The target was a bacterial Fido domain-containing protein, and the binder was a nanobody.

Target sequence: MPDWDADSPRLQQNLRSVLRRIRDSARARELPTVEAARSWHAEMLTGLDLPGMRYAGAFRGEAGLEHAEVRVGRHLGVRAADVGATLTAFERVLHSAVTRLDELVPRDAALDADRIAAVLELCAWAHAEWIRIHPFVNGNGRTARLWANGLAMRYGLPPFVRLRPRPDDDDYGAAGEQAMLGNWGLTAAVFRRMLLRFLDEASQDT

Starting nanobody: QVQLVESGGGLVQPGRSLRLSCAASGYTVGDYFSAWYRQAPGKQRELVASIFIGGITLYADSVKGRFTISRDNGKNTVYLQMNSLKPEDTAVYYCNVGDERYWGQGTQVTVSS

Here is the predicted structure of the unmutated complex.
């Protein structure tokens, strides 16, 4: 029996292509945008025979999705009618953050503990806030993980958040529930562990 | 209706301290990034300190260990404690809360012997 999530050659190819584009954008320090995240979602789903393919790259609240409401467990995502305005606010905060962090972490700067902590805080905030908004009908978790990896790579950290299968940290699911309440502290704790694990595994592969 | 009012600048001798305040209205400082910038005569505005949404602080190398950014959400105010001031710190200091559209008038800091 084929394992679509683990072994789909098309999905794996699409994810590699999206990650390459994100890495290039991070290295160039291009301004990260909500429209780029739309394109990541559309590209991930390209050529897949999945239910709801017509919604690839479409946010809730847009044409055809004006009333599409979503849940994560007991928690509702941002109302479809408010997704657009909420994404505009997300992008504004994100731009303010990367503008300041770009200045305080120049391309040739060594990453000390304070800089790593600031980058991880931004990664965790972006991931958790994307989960809280839940702007797509499906694929929000993978897109949130792409946000975290893109911001990490922007400042010279590895793409430490596993995209597929989802992270196996015992608190990752609980962090997502806390994110729905506007609390992203557990996401930050999970990401710190995931970065340390990633770096430990990389050193053992030599 | 967003207003940012900086205060606390002045003329001081090297080695002394100043505390700058940025009172915000129309914005809740705890919901956004806050930063202090400075601009010396003939130079570009530079970021000196930032406090992130979750409270993590980060500093330019030139002020690290001497300057401390903080906030008081109850007073909706951001602070910059400046210790061990040097002539090189002479500048107009600006706060910025939220996105880059909103700036205060600035407060002059002059460090001179």
């Amino acid at each position: 029996m084929p394992d679509w999530d683990a072994d789909s050659p098309r999905l794996q190819q699409n994810l590699r292509s999206v990650l390459r584009r994100i890495r290039d954008s991070a290295r160039a320090r291009e301004l990260p945008t909500v429209e780029a995240a739309r394109s990541w979602h559309a590209e991930m789903l390209t050529g897949l025979d999945l239910p709801g393919m017509r919604y690839a790259g479409a946010f809730r609240g847009e044409a055809g999705l004006e009333h599409a409401e979503v849940r994560v467990g007991r928690h509702l995502g941002v109302r479809a009618a408010d997704v657009g305005a909420t994404l505009t606010a997300f992008e504004r905060v994100l731009h303010s953050a990367v503008t300041r962090l770009d200045e305080l972490v120049p391309r040739d700067a060594a990453l000390d503990a304070d800089r790593i902590a600031a980058v991880l805080e931004l990664c965790a905030w972006a991931h958790a806030e994307w989960i809280r908004i839940h702007p797509f009908v499906n694929g929000n978790g993978r897109t949130a993980r792409l946000w975290a990896n893109g911001l990490a790579m922007r400042y010279g950290l590895p793409p430490f958040v596993r995209l597929r299968p989802r992270p196996d940290d015992d608190d990752y699911g609980a962090a997502g529930e806390q994110a729905m309440l506007g609390n992203w502290g557990l996401t930050a704790a999970v990401f710190r562990r995931m970065l340390l694990r990633f770096l430990d595994e990389a050193s053992q592969d030599t | 209706q967003v207003q940012l009012v900086e205060s606390g600048g002045g003329l001081v001798q090297p080695g002394r301290s100043l505390r700058l305040s940025c009172a915000a209205s129309g914005y809740t400082v705890g919901d956004y990034f806050s930063a202090w910038y400075r601009q010396a005569p003939g130079k570009q505005r530079e970021l000196v300190a930032s406090i992130f949404i979750g409270g993590i602080t980060l500093y330019a190398d030139s002020v690290k260990g001497r300057f401390t950014i903080s906030r008081d959400n109850g007073k909706n105010t951001v602070y910059l404690q400046m210790n061990s001031l040097k002539p090189e710190d002479t500048a107009v200091y600006y706060c910025n809360v939220g996105d880059e559209r909103y700036w205060g008038q600035g407060t002059q800091v002059t460090v001179s012997s």

The site was largely helical, spanning target residues V93 to L104 and D114 to W125, along with W184 and the loop residue D112. Numbering ran sequentially along each chain rather than following an antibody scheme. All structures, and every gain, loss or tie, were computational estimates, not measurements. Each step mutated the baseline, meaning the best design so far.

The first step changed F to Y at position 33 and G to S at position 54. In CDR1, F33 had packed on target A97 and R100, while the backbone of G54, in CDR2, hydrogen-bonded to target E121. Engineered into the baseline, the pair was predicted to loosen binding greatly. No reliable pose emerged, and neither added hydroxyl could be singled out.

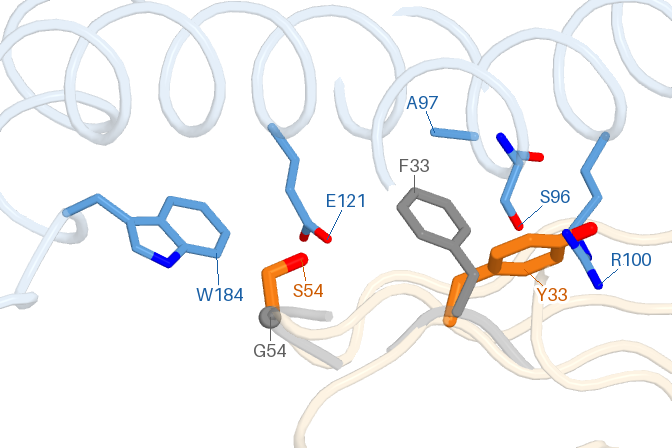
Positions 33 (F to Y) and 54 (G to S), overlaid on the baseline pose, with old side chains gray, new ones orange, and target residues including A97, R100 and E121 blue. Here and below, any dashes link polar atoms that lie close in one sampled model; the text counts only contacts that most of the models share.

Next came three CDR3 mutations: G to F at position 98, D to S at 99 and R to Y at 101. The G98 backbone had hydrogen-bonded to target S96 and R100, D99 formed a salt bridge with target R92, and R101 sat near that same positive charge. The variant was predicted to associate far less readily. Its placement was uncertain, though losing the salt bridge may have contributed.

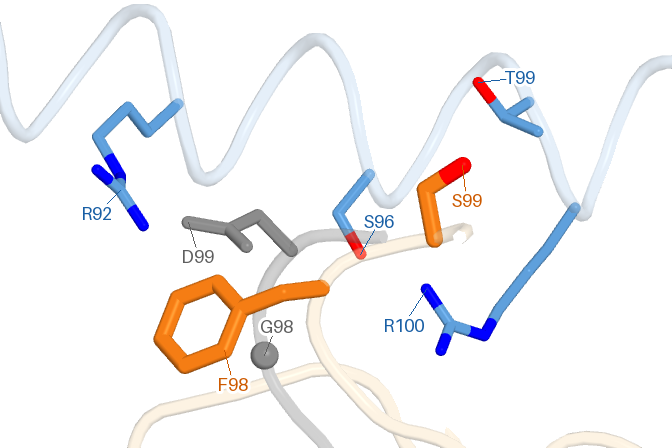
G to F at 98 and D to S at 99, with target R92, S96 and R100.

Step three changed CDR2: F to Y at position 52, G to D at 54 and Y to R at 59. F52 had rested on target L101 and A118, G54 bonded to target E121, and Y59 grazed target L104. Modelling suggested much poorer binding, with no dependable pose. An aspartate near E121 could have been repelled, but that mutation was not isolated.

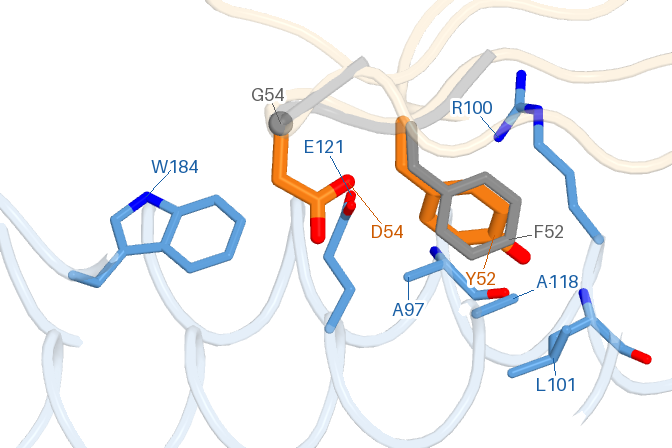
F to Y at 52 and G to D at 54, overlaid on the baseline pose, with target L101, A118 and E121.

Step four changed I to L at position 53, I to P at 56 and Y to W at 59. I53 had packed on target W125 and W184 and bonded to E121 through its backbone. I56 lay on target A118 and E121, and Y59 made little contact. I read the prediction as a loss for binding. The pose was unresolved, leaving the cause open.

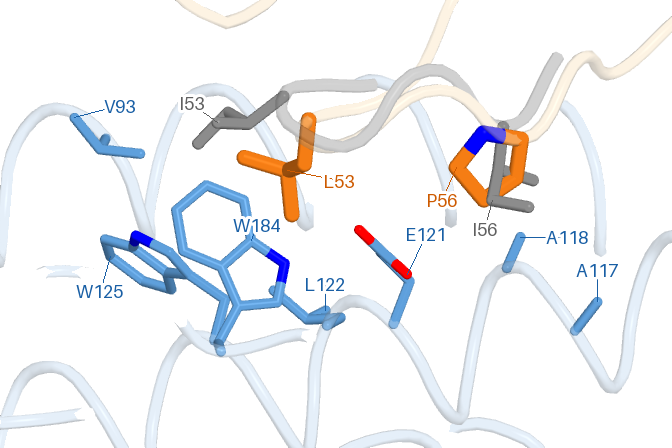
I to L at 53 and I to P at 56, with target A118, E121, W125 and W184.

Step five changed Y to N at position 32, which had packed on target V93, and G to Q at 98, whose backbone had bonded to target S96 and R100. Together, the mutations tightened predicted binding, and both entered the baseline. N32 only brushed V93, and Q98 kept the bond to S96. These sparser contacts did not explain the gain.

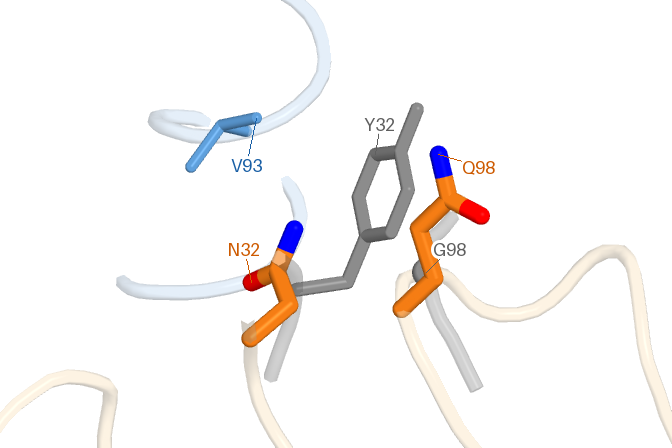
G to Q at 98 and Y to N at 32, with target V93.

In step six, I became A at position 53, where the side chain had lain against target W125 and W184. The variant was expected to associate far less readily than the baseline. It had no convincing pose. Alanine was probably too short to cover the two tryptophans, suggesting that this hydrophobic patch needed a partner.

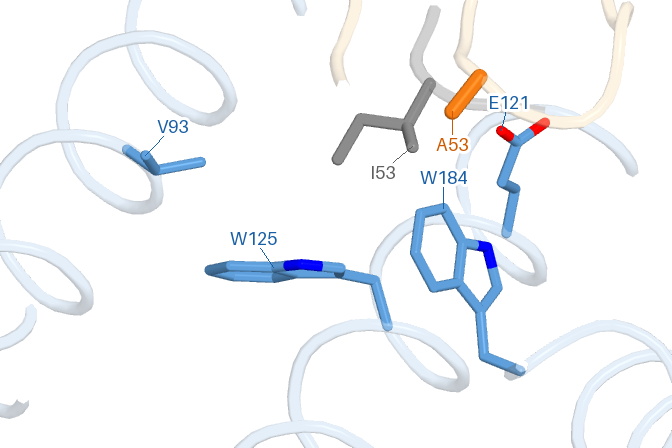
I to A at 53, with target E121, W125 and W184.

Step seven changed I to L at position 56, which had packed on target A117, A118 and E121. The calculation suggested poorer binding. Leucine kept both alanines but lost E121, although binder F52 gained contact with A118. Moving the side chain's branch point apparently spoiled the fit against the glutamate.

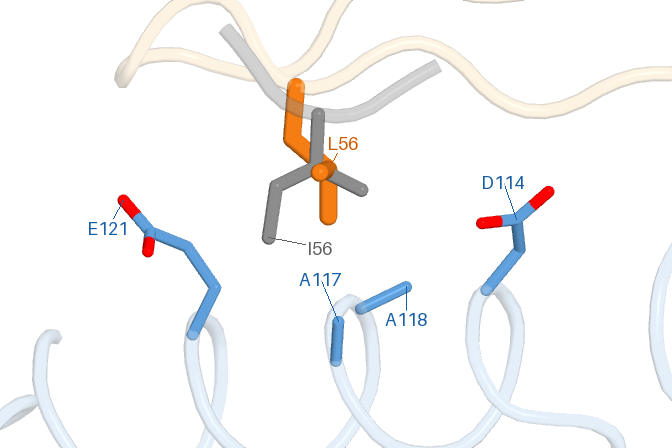
I to L at 56, with target A117, A118 and E121.

Step eight changed F to Y at position 33, T to H at 57 and R to E at 101. F33 had packed on target V93, A97 and R100, T57 had no lasting contact, and R101 lay near target R92. I took the prediction as a loss for binding. Y33 kept the same partners, and neither H57 nor E101 engaged the target. Binder F52 and I53 gained packing, but backbone hydrogen bonds from binder L47 to target E103 and from binder Q98 to target S96 disappeared. Removing the charge repulsion evidently did not rescue the combination.

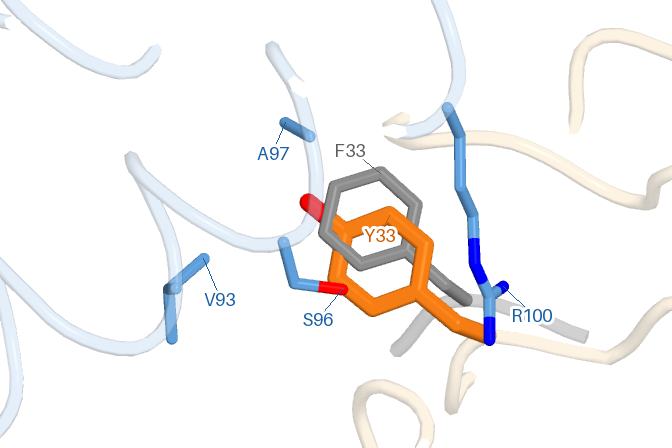
F to Y at 33, with target V93, A97 and R100.

Step nine changed I to R at position 56, again replacing the residue on target A117, A118 and E121. This mutation was predicted to tighten binding greatly and joined the baseline. R56 formed salt bridges with target D114 and E121 while still packing on A118. Arginine likely suited the spot because its hydrocarbon stem could lie on the alanine while its charged tip reached the flanking acids. Binder F52 and I53 also gained packing, though L58 and Q98 lost contacts.

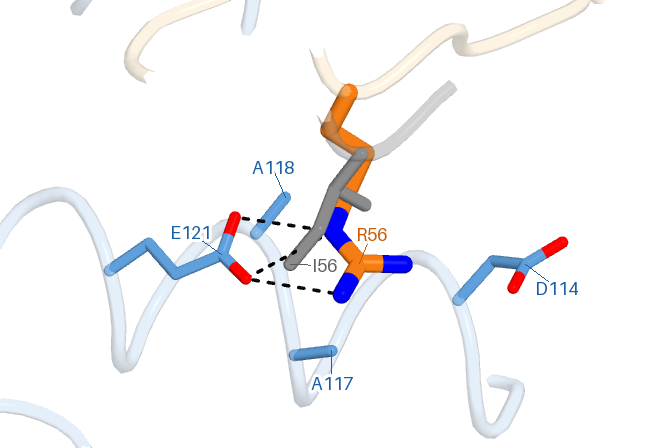
I to R at 56, with target D114, A118 and E121.

Step ten changed L to F at position 58, which had rested on target L104, D114 and A118. The variant was computed to associate much less readily. F58 touched the same residues, but binder L47 lost its packing on target R100 and its bond to E103, and binder F33 lost target V93. The larger ring may have pushed other parts of the interface apart.

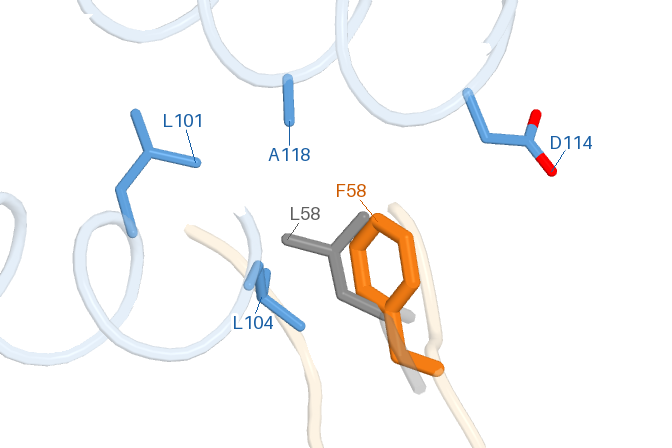
L to F at 58, with target L104, D114 and A118.

Step eleven changed F to S at position 33, G to S at 54 and R to L at 56. F33 had covered target V93, S96, A97 and R100, G54 skimmed target W184, and R56 paired with target D114 and E121. Modelling suggested far poorer binding and gave no trustworthy pose. Giving up aromatic packing and the salt bridges together was a plausible cause.

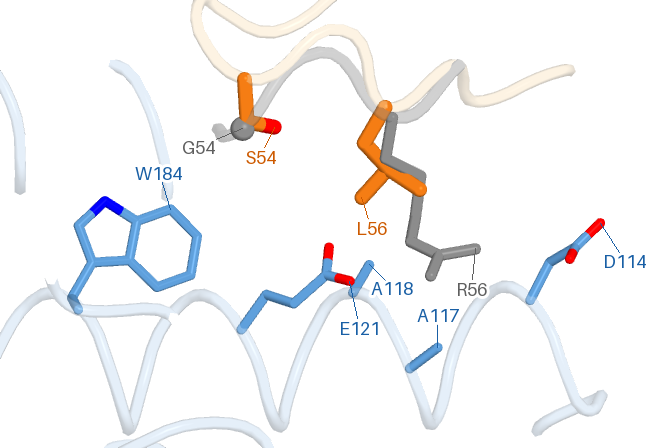
R to L at 56 and G to S at 54, overlaid on the baseline pose, with target D114, E121 and W184.

Step twelve changed only R to W at position 56, replacing the partner of target D114, A118 and E121. As I saw it, this was a large predicted loss. W56 packed on target A117 and E121 but could form no salt bridge, and several other binder contacts lapsed. Alongside the isoleucine and leucine results, this suggested that the position needed positive charge more than bulk.

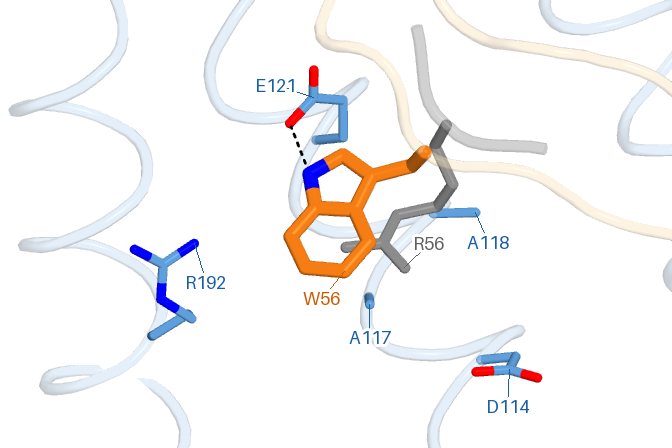
R to W at 56, with target D114, A117 and E121.

Step thirteen changed F to D at position 33, F to E at 52 and E to W at 100. F33 had lain along the target helix from V93 to R100, F52 on target A97, L101 and A118, and E100 on target T99. The mutations greatly loosened predicted binding, and no pose was credible. Burying two carboxylates against mostly nonpolar surface would probably have been costly.

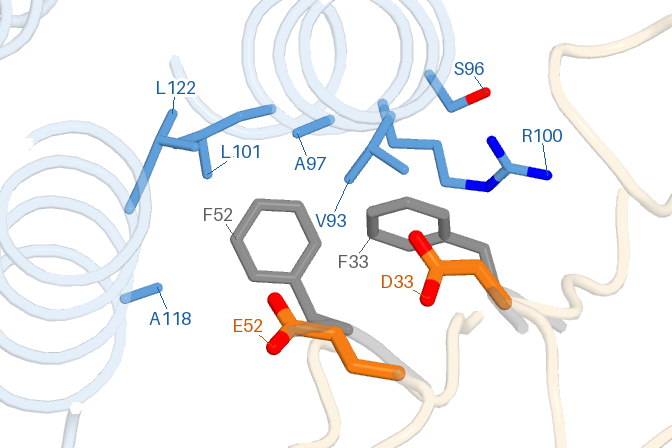
F to E at 52 and F to D at 33, overlaid on the baseline pose, with target V93, A97, L101 and A118.

Step fourteen changed Q to E at position 98, whose backbone had bonded to target R100, and E to D at 100, which had packed on target T99. The variant was predicted to associate about as readily as the baseline, which was retained. E98 kept the backbone bond, while the shorter D100 lost touch with T99. That contact seemed to matter little here.

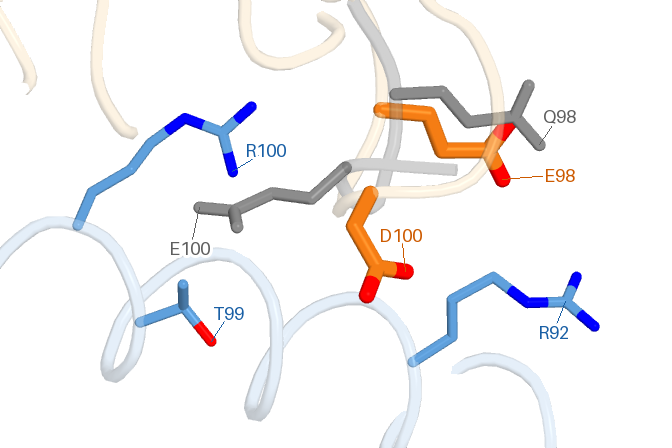
Q to E at 98 and E to D at 100, with target T99 and R100.

Step fifteen changed I to P at position 53, G to W at 54 and Q back to G at 98. I53 had packed on target L122, W125 and W184, G54 had hardly reached W184, and the Q98 backbone bonded to target R100. The calculation suggested better binding, and all three were carried forward. P53 made no lasting contact, but W54 took over the hydrophobic patch and both packed on and hydrogen-bonded to target E121. G98 bonded to target S96 as well as R100, while R56 lost its bridge to target D114. Tryptophan's broad ring and NH group plausibly suited a greasy patch bordered by an acid, though credit belonged to the trio.

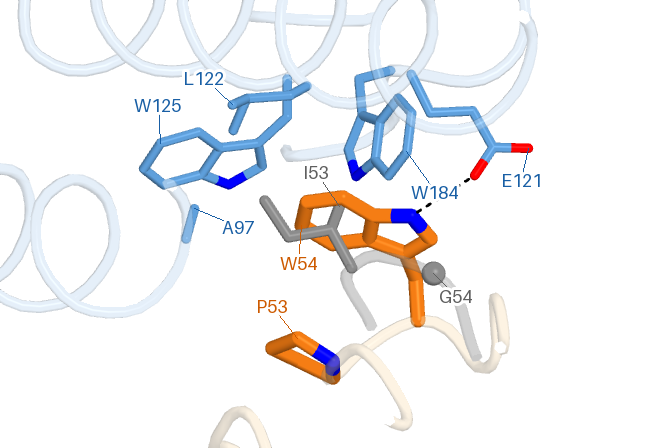
G to W at 54 and I to P at 53, with target E121, L122, W125 and W184.

Step sixteen changed F to S at position 33, which had packed on target V93, S96, A97 and R100. I counted this as a predicted loss. S33 hydrogen-bonded to S96 and, through its backbone, to R100, but left V93 and A97. Binder Y37 gained a bond to target E103 as L47 lost one. The new polar contacts apparently could not replace the ring's coverage.

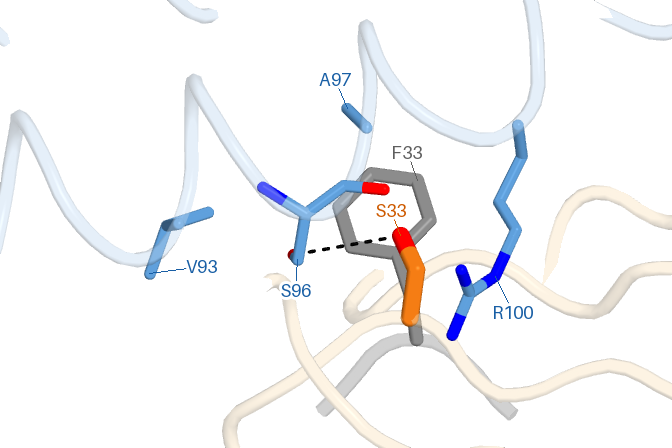
F to S at 33, with target V93, S96, A97 and R100.

Step seventeen changed S to R at position 50, F to L at 52 and N to G at 96. S50 had packed on target R100, N96 hydrogen-bonded to it, and F52 rested on target L101 and A118. The set was predicted to loosen binding greatly. R50 formed a salt bridge with target E103 but sat close to the positive R100, while L52 and G96 made no stable contacts. The pose shifted, and binder L47 lost R100 and E103. Repulsion and lost packing may both have contributed.

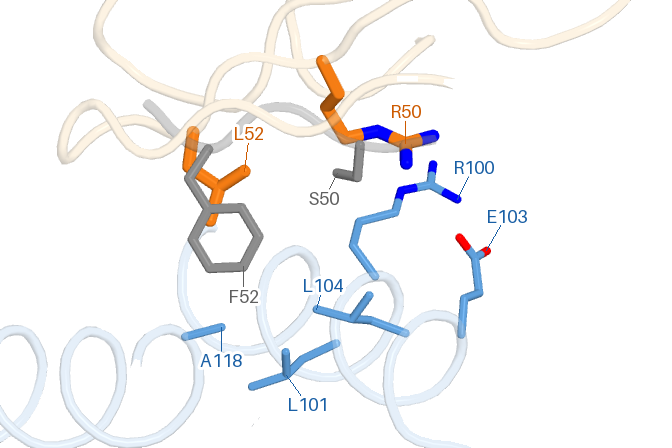
S to R at 50 and F to L at 52, with target R100, L101, E103 and A118.

The best design overall came from step fifteen. It carried Y to N at position 32, I to P at 53, G to W at 54 and I to R at 56. It was predicted to bind far better than the start, with a confidently modelled interface.

Final nanobody: QVQLVESGGGLVQPGRSLRLSCAASGYTVGDNFSAWYRQAPGKQRELVASIFPWGRTLYADSVKGRFTISRDNGKNTVYLQMNSLKPEDTAVYYCNVGDERYWGQGTQVTVSS

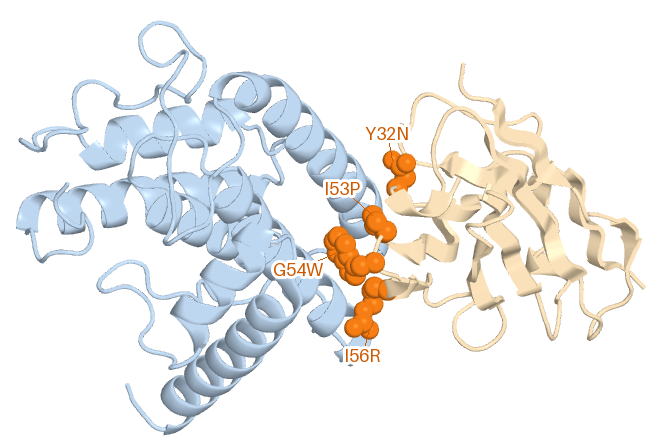
The whole final complex, with the target pale blue, the binder pale orange, and side chains differing from the start as orange spheres.

The predictions favored a binder that covered the target's nonpolar surface and met its acids with positive charges. The clearest single gain was arginine at position 56, beside target E121. Target L122, W125 and W184 appeared to need a large hydrophobic partner, supplied by I53 or, in the best design, by W54 next to P53. Phenylalanine was preferred at 33, over target V93 and A97, and leucine at 58, against target L104 and A118. F52, on target L101 and A118, was never replaced alone, but every set that replaced it fared badly.

Around this core, binder L47 packed on target R100, E103 and L104, while N96 and the G98 backbone hydrogen-bonded to R100. Binder K64 paired with target D112 and D114, and binder D61 with target R115. The predictions argued against leaving the tryptophan patch bare, shrinking position 33 to serine, enlarging 58 to phenylalanine, or putting a hydrophobic residue at 56. More tentatively, since these came only in combinations, they disfavored acids at 33, 52 and 54 and a positive charge beside target R100.